# Mutating a nanobody against SepF

The target is cell division protein SepF from Thermogymnomonas acidicola: MPLFRRRGQEESQREPRRFIDLNDVKVEDEEERPVSYVRVAEVRRTDDLGRVRDLVHSGNIVIVDCTLVSSDEVVLKRIMDEMRIISRDANGDVAGLSKSLFVLTPQGIKIDRNKIRSQV

The starting nanobody: QVQLVESGGGLVQAGGSLRLSCAASGSTSSIFWMGWYRQAPGKQRDFLAVISDDGGAGYADSVKGRFTISRDNAKNTAYLQMNSLKVEDTAVYYCAAYNLYSISEDYWGQGTQVTVSS

The site on SepF spans helical residues from Glu73 to Arg84, strand residues from Asp93 to Phe102, and loop residues Lys99, Arg113 and Lys115. Numbering is sequential along each chain, not by an antibody scheme.

All structures and binding effects here are computed, not measured. Each trial mutates the template, the best design so far, and is compared with it. Residues are the nanobody's unless assigned to the target.

## Gly56 to Leu, Tyr59 to Phe, Leu100 to Arg

Leu100, in CDR3, lies against target Gly96 and Ser98, pairing backbones with the former, while Gly56 and Tyr59 skim the target helix. What does replacing them do?

Prediction: The modelled interface deteriorates, and no reliable pose emerges. Arginine may suit the strand poorly, but any of the three could be responsible.

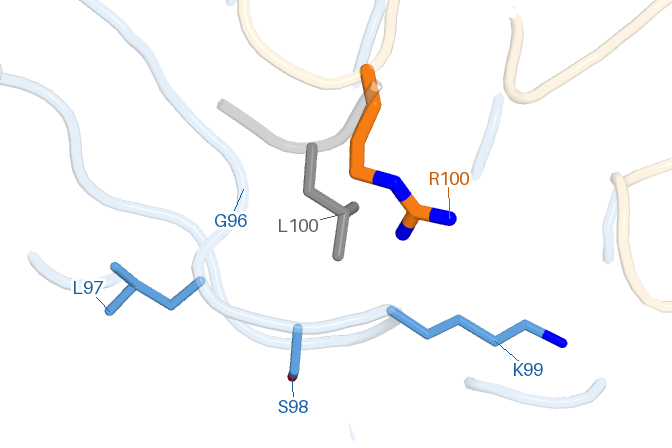
Leu100 to Arg near target Gly96 and Ser98, with the old side chain gray, the new orange and the target blue. These views use one predicted model apiece and draw its polar contacts as dashes; some don't hold up in repeat predictions, and the text doesn't count them.

## Tyr101 to Leu, Ser104 to Asp

Tyr101 rests on target Lys115, its backbone hydrogen-bonded to target Arg113. Ser104 grazes target Asp93, Val94 and Arg113. How does this trial fare?

Prediction: Predicted affinity holds about level, and the template stays. Leu101 keeps the backbone bond, which needs no particular side chain, and Asp104 sits near like-charged target Asp93.

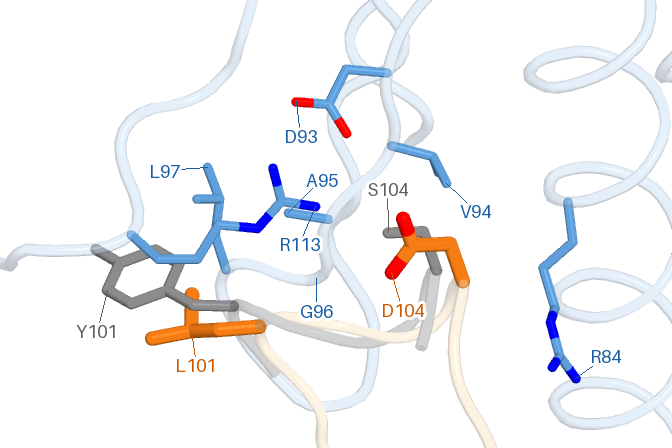
Tyr101 to Leu and Ser104 to Asp near target Asp93 and Arg113.

## Ile103 to Leu, Asp106 to Gln

Ile103 nestles among target Met80, Val94, Ala95 and Phe102, and Asp106 forms a salt bridge with target Arg84. What follows from changing both?

Prediction: The modelled interface improves, making this the template. Leu103 keeps the same contacts, while Gln106 only brushes target Arg84. Leucine may fit this hydrophobic patch better, though the contacts do not explain the gain.

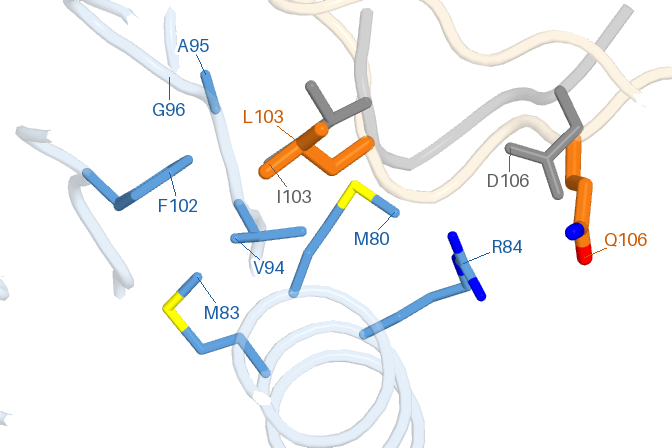
Ile103 to Leu and Asp106 to Gln near target Met80 and Arg84.

## Trp33 to Phe, Val50 to Asp, Ser102 to Glu

Trp33, in CDR1, hydrogen-bonds to target Glu73 and leans on target Met80 and Phe102. Val50 also meets that glutamate, and Ser102 skims target Val94 and Arg113. How does binding respond?

Prediction: The variant is far less likely to bind, by the model, and has no dependable pose. Phenylalanine cannot donate tryptophan's hydrogen bond, and Asp50 may repel target Glu73.

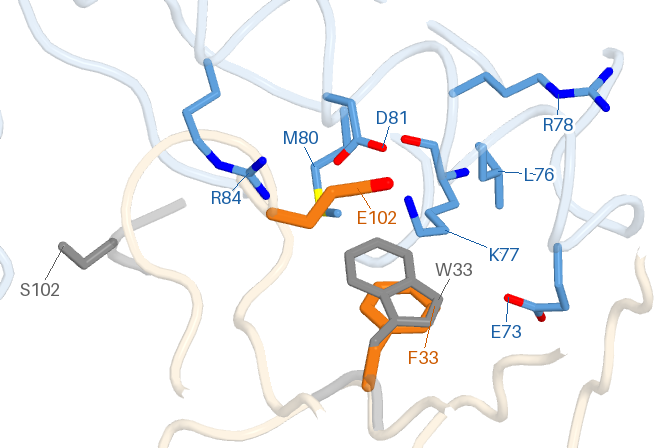
Trp33 to Phe and Ser102 to Glu, overlaid on the template's pose, with target Glu73 and Met80.

## Gly56 to Ile, Tyr98 to Lys

Gly56 hardly reaches target Glu73, while Tyr98 presses on target Met80. What happens when both change?

Prediction: Predicted affinity falls. Ile56 contacts target Glu73, and Lys98 pairs with target Asp81 but approaches positive target Arg84. Repulsion and lost aromatic packing may outweigh the new salt bridge.

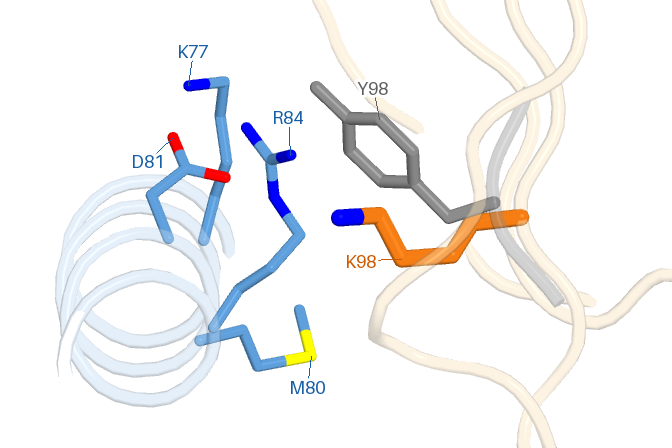
Tyr98 to Lys near target Met80, Asp81 and Arg84.

## Gly58 to Ile, Ser102 to Gln, Leu103 to Val

Leu103 covers the hydrophobic patch, Gly58 grazes target Glu73 and Val74, and Ser102 skims target Val94 and Arg113. What is the combined effect?

Prediction: The modelled interface deteriorates sharply, leaving no trustworthy pose. Valine may be too short for the patch, or Ile58 may crowd the helix.

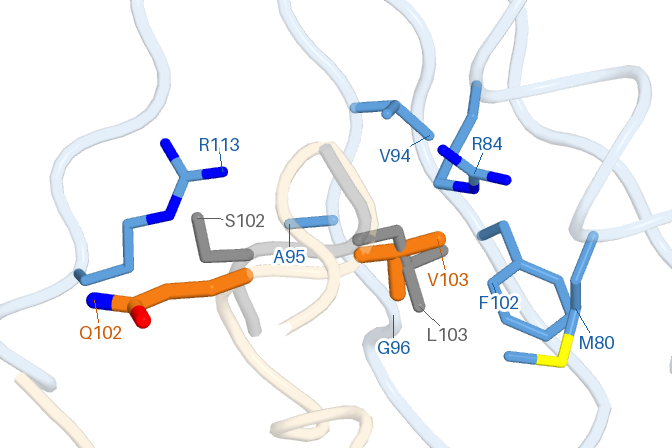
Leu103 to Val and Ser102 to Gln near target Val94 and Arg113.

## Ser102 to Gly, Leu103 to Phe

What if a ring replaces leucine on the hydrophobic patch, and the lightly engaged Ser102 loses its side chain?

Prediction: The pair is predicted to weaken binding. Phe103 reaches the same four residues but loses a backbone hydrogen bond to target Arg84. Its bulk, or glycine's flexibility, may shift the loop.

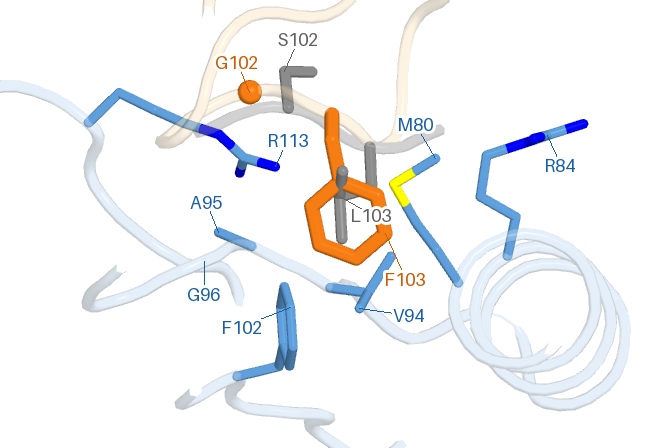
Leu103 to Phe and Ser102 to Gly near target Met80 and Arg84.

## Phe32 to Lys, Ser102 to Gln, Glu105 to Lys

Phe32 lies along target Lys99, Ser102 brushes target Val94 and Arg113, and Glu105 has no lasting partner. How does a more positive nanobody fare?

Prediction: Predicted affinity rises, and all three mutations enter the template. Lys32 still meets target Lys99, and Gln102 settles against target Arg113. That packing may help, though its share cannot be separated.

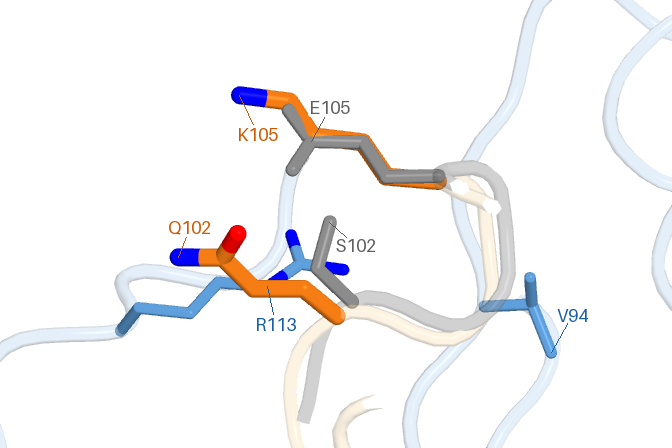
Ser102 to Gln and Glu105 to Lys, with target Val94 and Arg113.

## Tyr98 to Gln, Leu103 to Gln

Tyr98 now hydrogen-bonds to target Asp81, and Leu103 sits on target Val94, Ala95 and Phe102. What do two glutamines do here?

Prediction: They are predicted to weaken binding greatly, with no convincing pose. A polar amide probably suits the hydrophobic patch badly, and losing tyrosine may add to the cost.

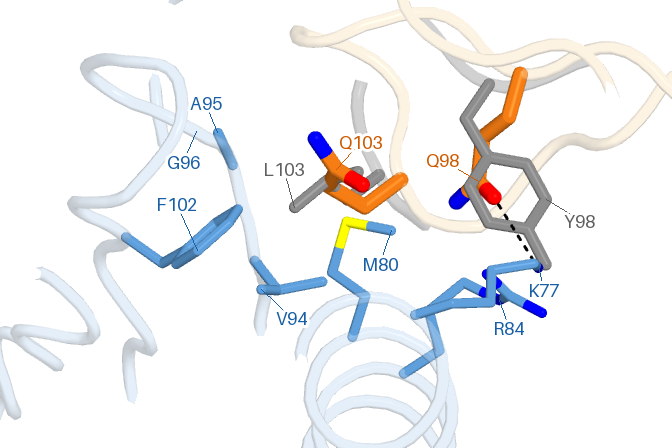
Leu103 to Gln and Tyr98 to Gln near target Met80 and Val94.

## Asp54 to Gln, Gly58 to Lys

In CDR2, Asp54 forms a salt bridge with target Lys99 near like-charged target Glu73, and Gly58 skims the helix. Which way does this trial go?

Prediction: Predicted affinity falls steeply, and the pose is uncertain. Losing the bridge may matter, as may crowding at position 58.

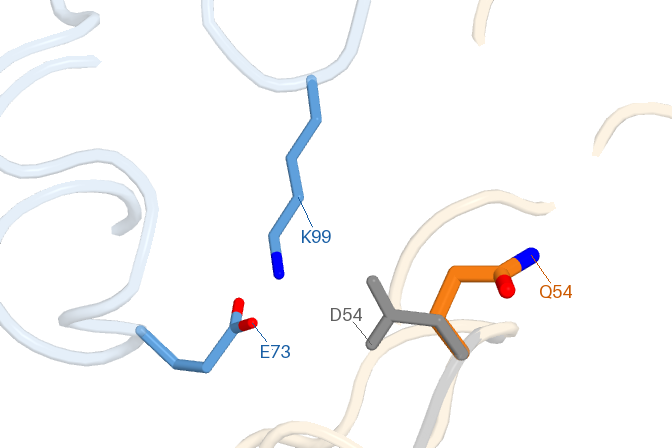
Asp54 to Gln, overlaid on the template's pose, near target Glu73 and Lys99.

## Leu100 to Tyr, Leu103 to Ile

One leucine contacts target Gly96 and Ser98, the other the hydrophobic patch. What comes of exchanging both?

Prediction: The modelled interface deteriorates greatly. Ile103 stays on the patch, while Tyr100 extends to target Leu97 and Lys99, and Lys32 loses its contact with the latter. The ring may displace neighbouring CDR1.

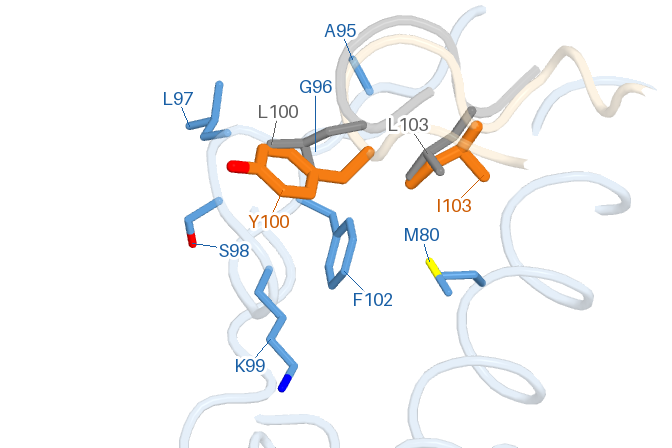
Leu103 to Ile and Leu100 to Tyr near target Met80 and Lys99.

## Gln102 to Arg, Ser104 to Asp

Gln102 rests on target Arg113, while Ser104 grazes target Arg84, Asp93, Val94 and Arg113. What does adding opposite charges do?

Prediction: The variant is more likely to bind, by the model, and becomes the template. Arg102 lies against target Arg113, and Asp104 forms a salt bridge with it, although both sit near like charges. Asp104 brought no gain alongside Leu101, so its value probably depends on its neighbours.

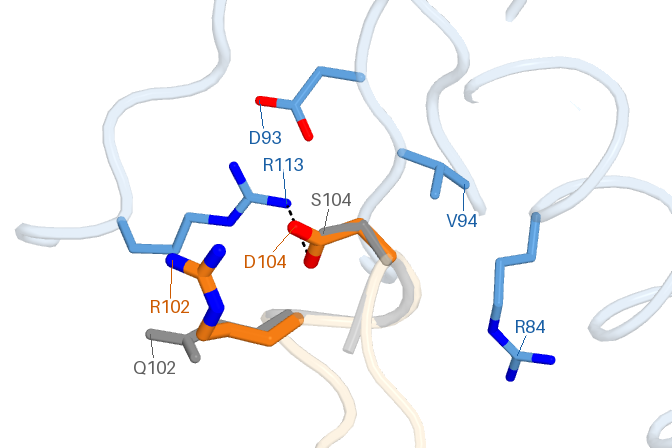
Ser104 to Asp and Gln102 to Arg near target Asp93 and Arg113.

## Ser52 to Asn, Asp54 to Tyr, Leu100 to Tyr

Ser52 hydrogen-bonds to target Glu73, Asp54 pairs with target Lys99, and Leu100 lines the target strand. How do larger residues fare?

Prediction: Computed affinity falls sharply. Asn52 keeps the hydrogen bond, Tyr54 finds no steady partner, and Tyr100 again spreads onto target Leu97 and Lys99. Tyr101 loses its backbone bond to target Arg113, suggesting that CDR3 shifts.

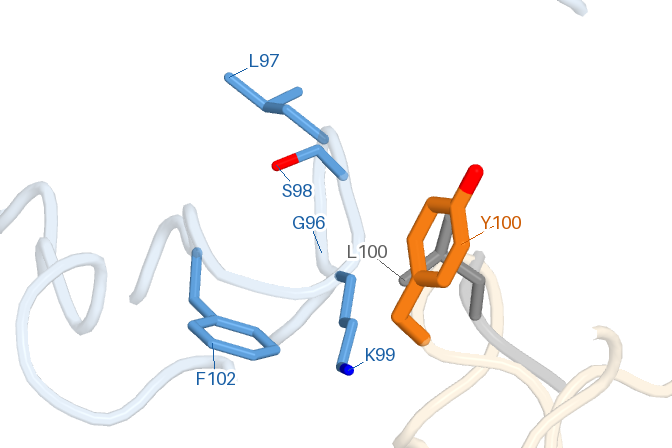
Leu100 to Tyr near target Leu97 and Lys99.

## Lys32 to Ala, Asp54 to Gly, Asn99 to Asp

Lys32 and Asp54 both engage target Lys99, while the nanobody's Asn99 makes no stable contact. What results from mutating all three?

Prediction: The mutations are predicted to strengthen binding and join the template. Ala32 still touches target Lys99, and Asp53 takes over the salt bridge. Removing like charges near target Lys99 and Glu73 plausibly helps.

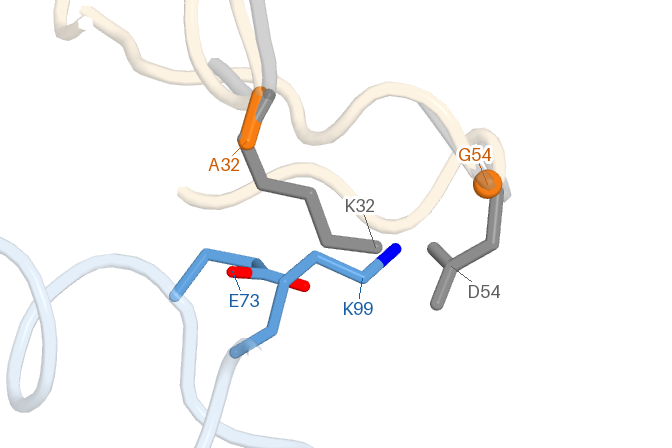
Asp54 to Gly and Lys32 to Ala near target Glu73 and Lys99.

## Tyr101 to Gly, Leu103 to Tyr

Tyr101 holds target Arg113 through its backbone, and Leu103 occupies the hydrophobic patch. How does the interface respond?

Prediction: Binding is much less likely, by the model, and no clear pose forms. Tyrosine may be too large for the patch, and glycine may loosen the loop.

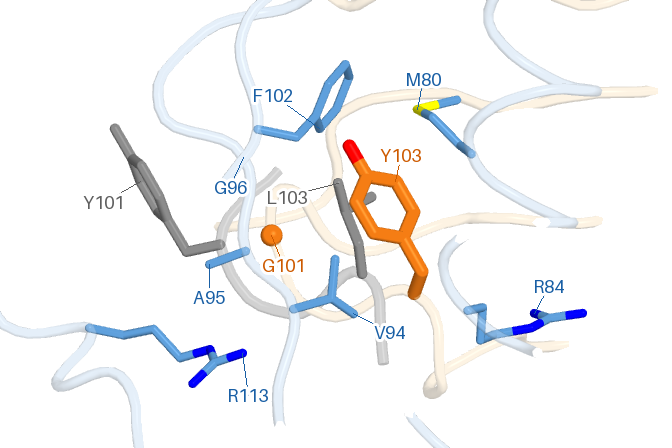
Leu103 to Tyr and Tyr101 to Gly near target Val94 and Arg113.

## Gly56 to Asp, Ala57 to Phe, Leu100 to Phe

Gly56 and Ala57 just reach target Glu73, and Leu100 meets target Gly96 and Ser98. What do an acid and two rings bring?

Prediction: The modelled interface deteriorates severely. Asp56 bridges to target Lys99 but presses against like-charged target Glu73, and Phe100 adds target Leu97. Ala32 and Trp33 lose packing, so repulsion and a displaced CDR1 may both contribute.

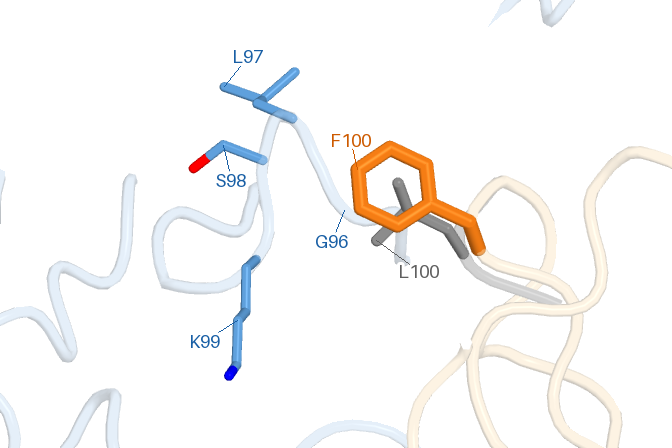
Leu100 to Phe near target Gly96 and Leu97.

## Tyr98 to Ile, Leu103 to Ser, Asp104 to Asn

Tyr98 contacts target Lys77, Met80 and Asp81, Leu103 covers the patch, and Asp104 pairs with target Arg113. Where does this trial lead?

Prediction: Predicted affinity falls a long way. Ile98 retains only target Met80, while Ser103 and Asn104 hydrogen-bond to the target's strand, Arg84 and Arg113. These bonds apparently cannot replace the lost packing and salt bridge.

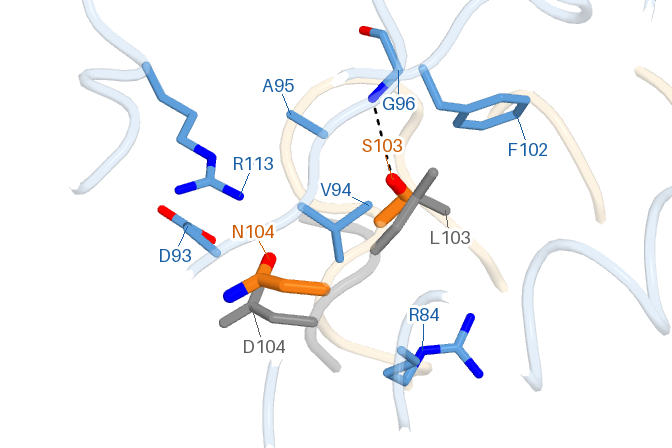
Leu103 to Ser and Asp104 to Asn near target Val94 and Arg113.

## What does SepF want from a binder?

The best design is the template completed by Lys32 to Ala, Asp54 to Gly and Asn99 to Asp: QVQLVESGGGLVQAGGSLRLSCAASGSTSSIAWMGWYRQAPGKQRDFLAVISDGGGAGYADSVKGRFTISRDNAKNTAYLQMNSLKVEDTAVYYCAAYDLYRLDKQYWGQGTQVTVSS

It also carries Arg102, Leu103, Asp104, Lys105 and Gln106. Its interface is confidently modelled, and it is predicted to bind far better than the starting nanobody.

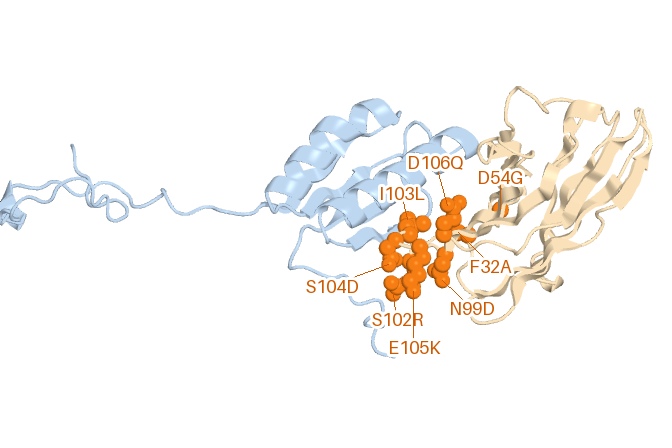
The final complex, with SepF pale blue, the nanobody pale orange and mutated side chains as orange spheres.

The predictions favor two leucines in CDR3: Leu103 on target Met80, Val94, Ala95 and Phe102, and Leu100 pairing backbones with target Gly96. Along the helix, they favor keeping aromatic Trp33 and Tyr98, which combine packing with hydrogen bonds to target Glu73 and Asp81. Ser52 also bonds to that glutamate, and framework Tyr37 and Phe47 hold target Lys77.

Around this core, they favor acidic Asp53 and Asp104 facing target Lys99 and Arg113, polar Gln106 at target Arg84, and small residues at 32 and 54. They disfavor rings at 100, smaller, polar or aromatic residues at 103, bulk at 56 and 58, and added acids beside target Glu73. Since every trial combines mutations, each single-position preference remains an inference.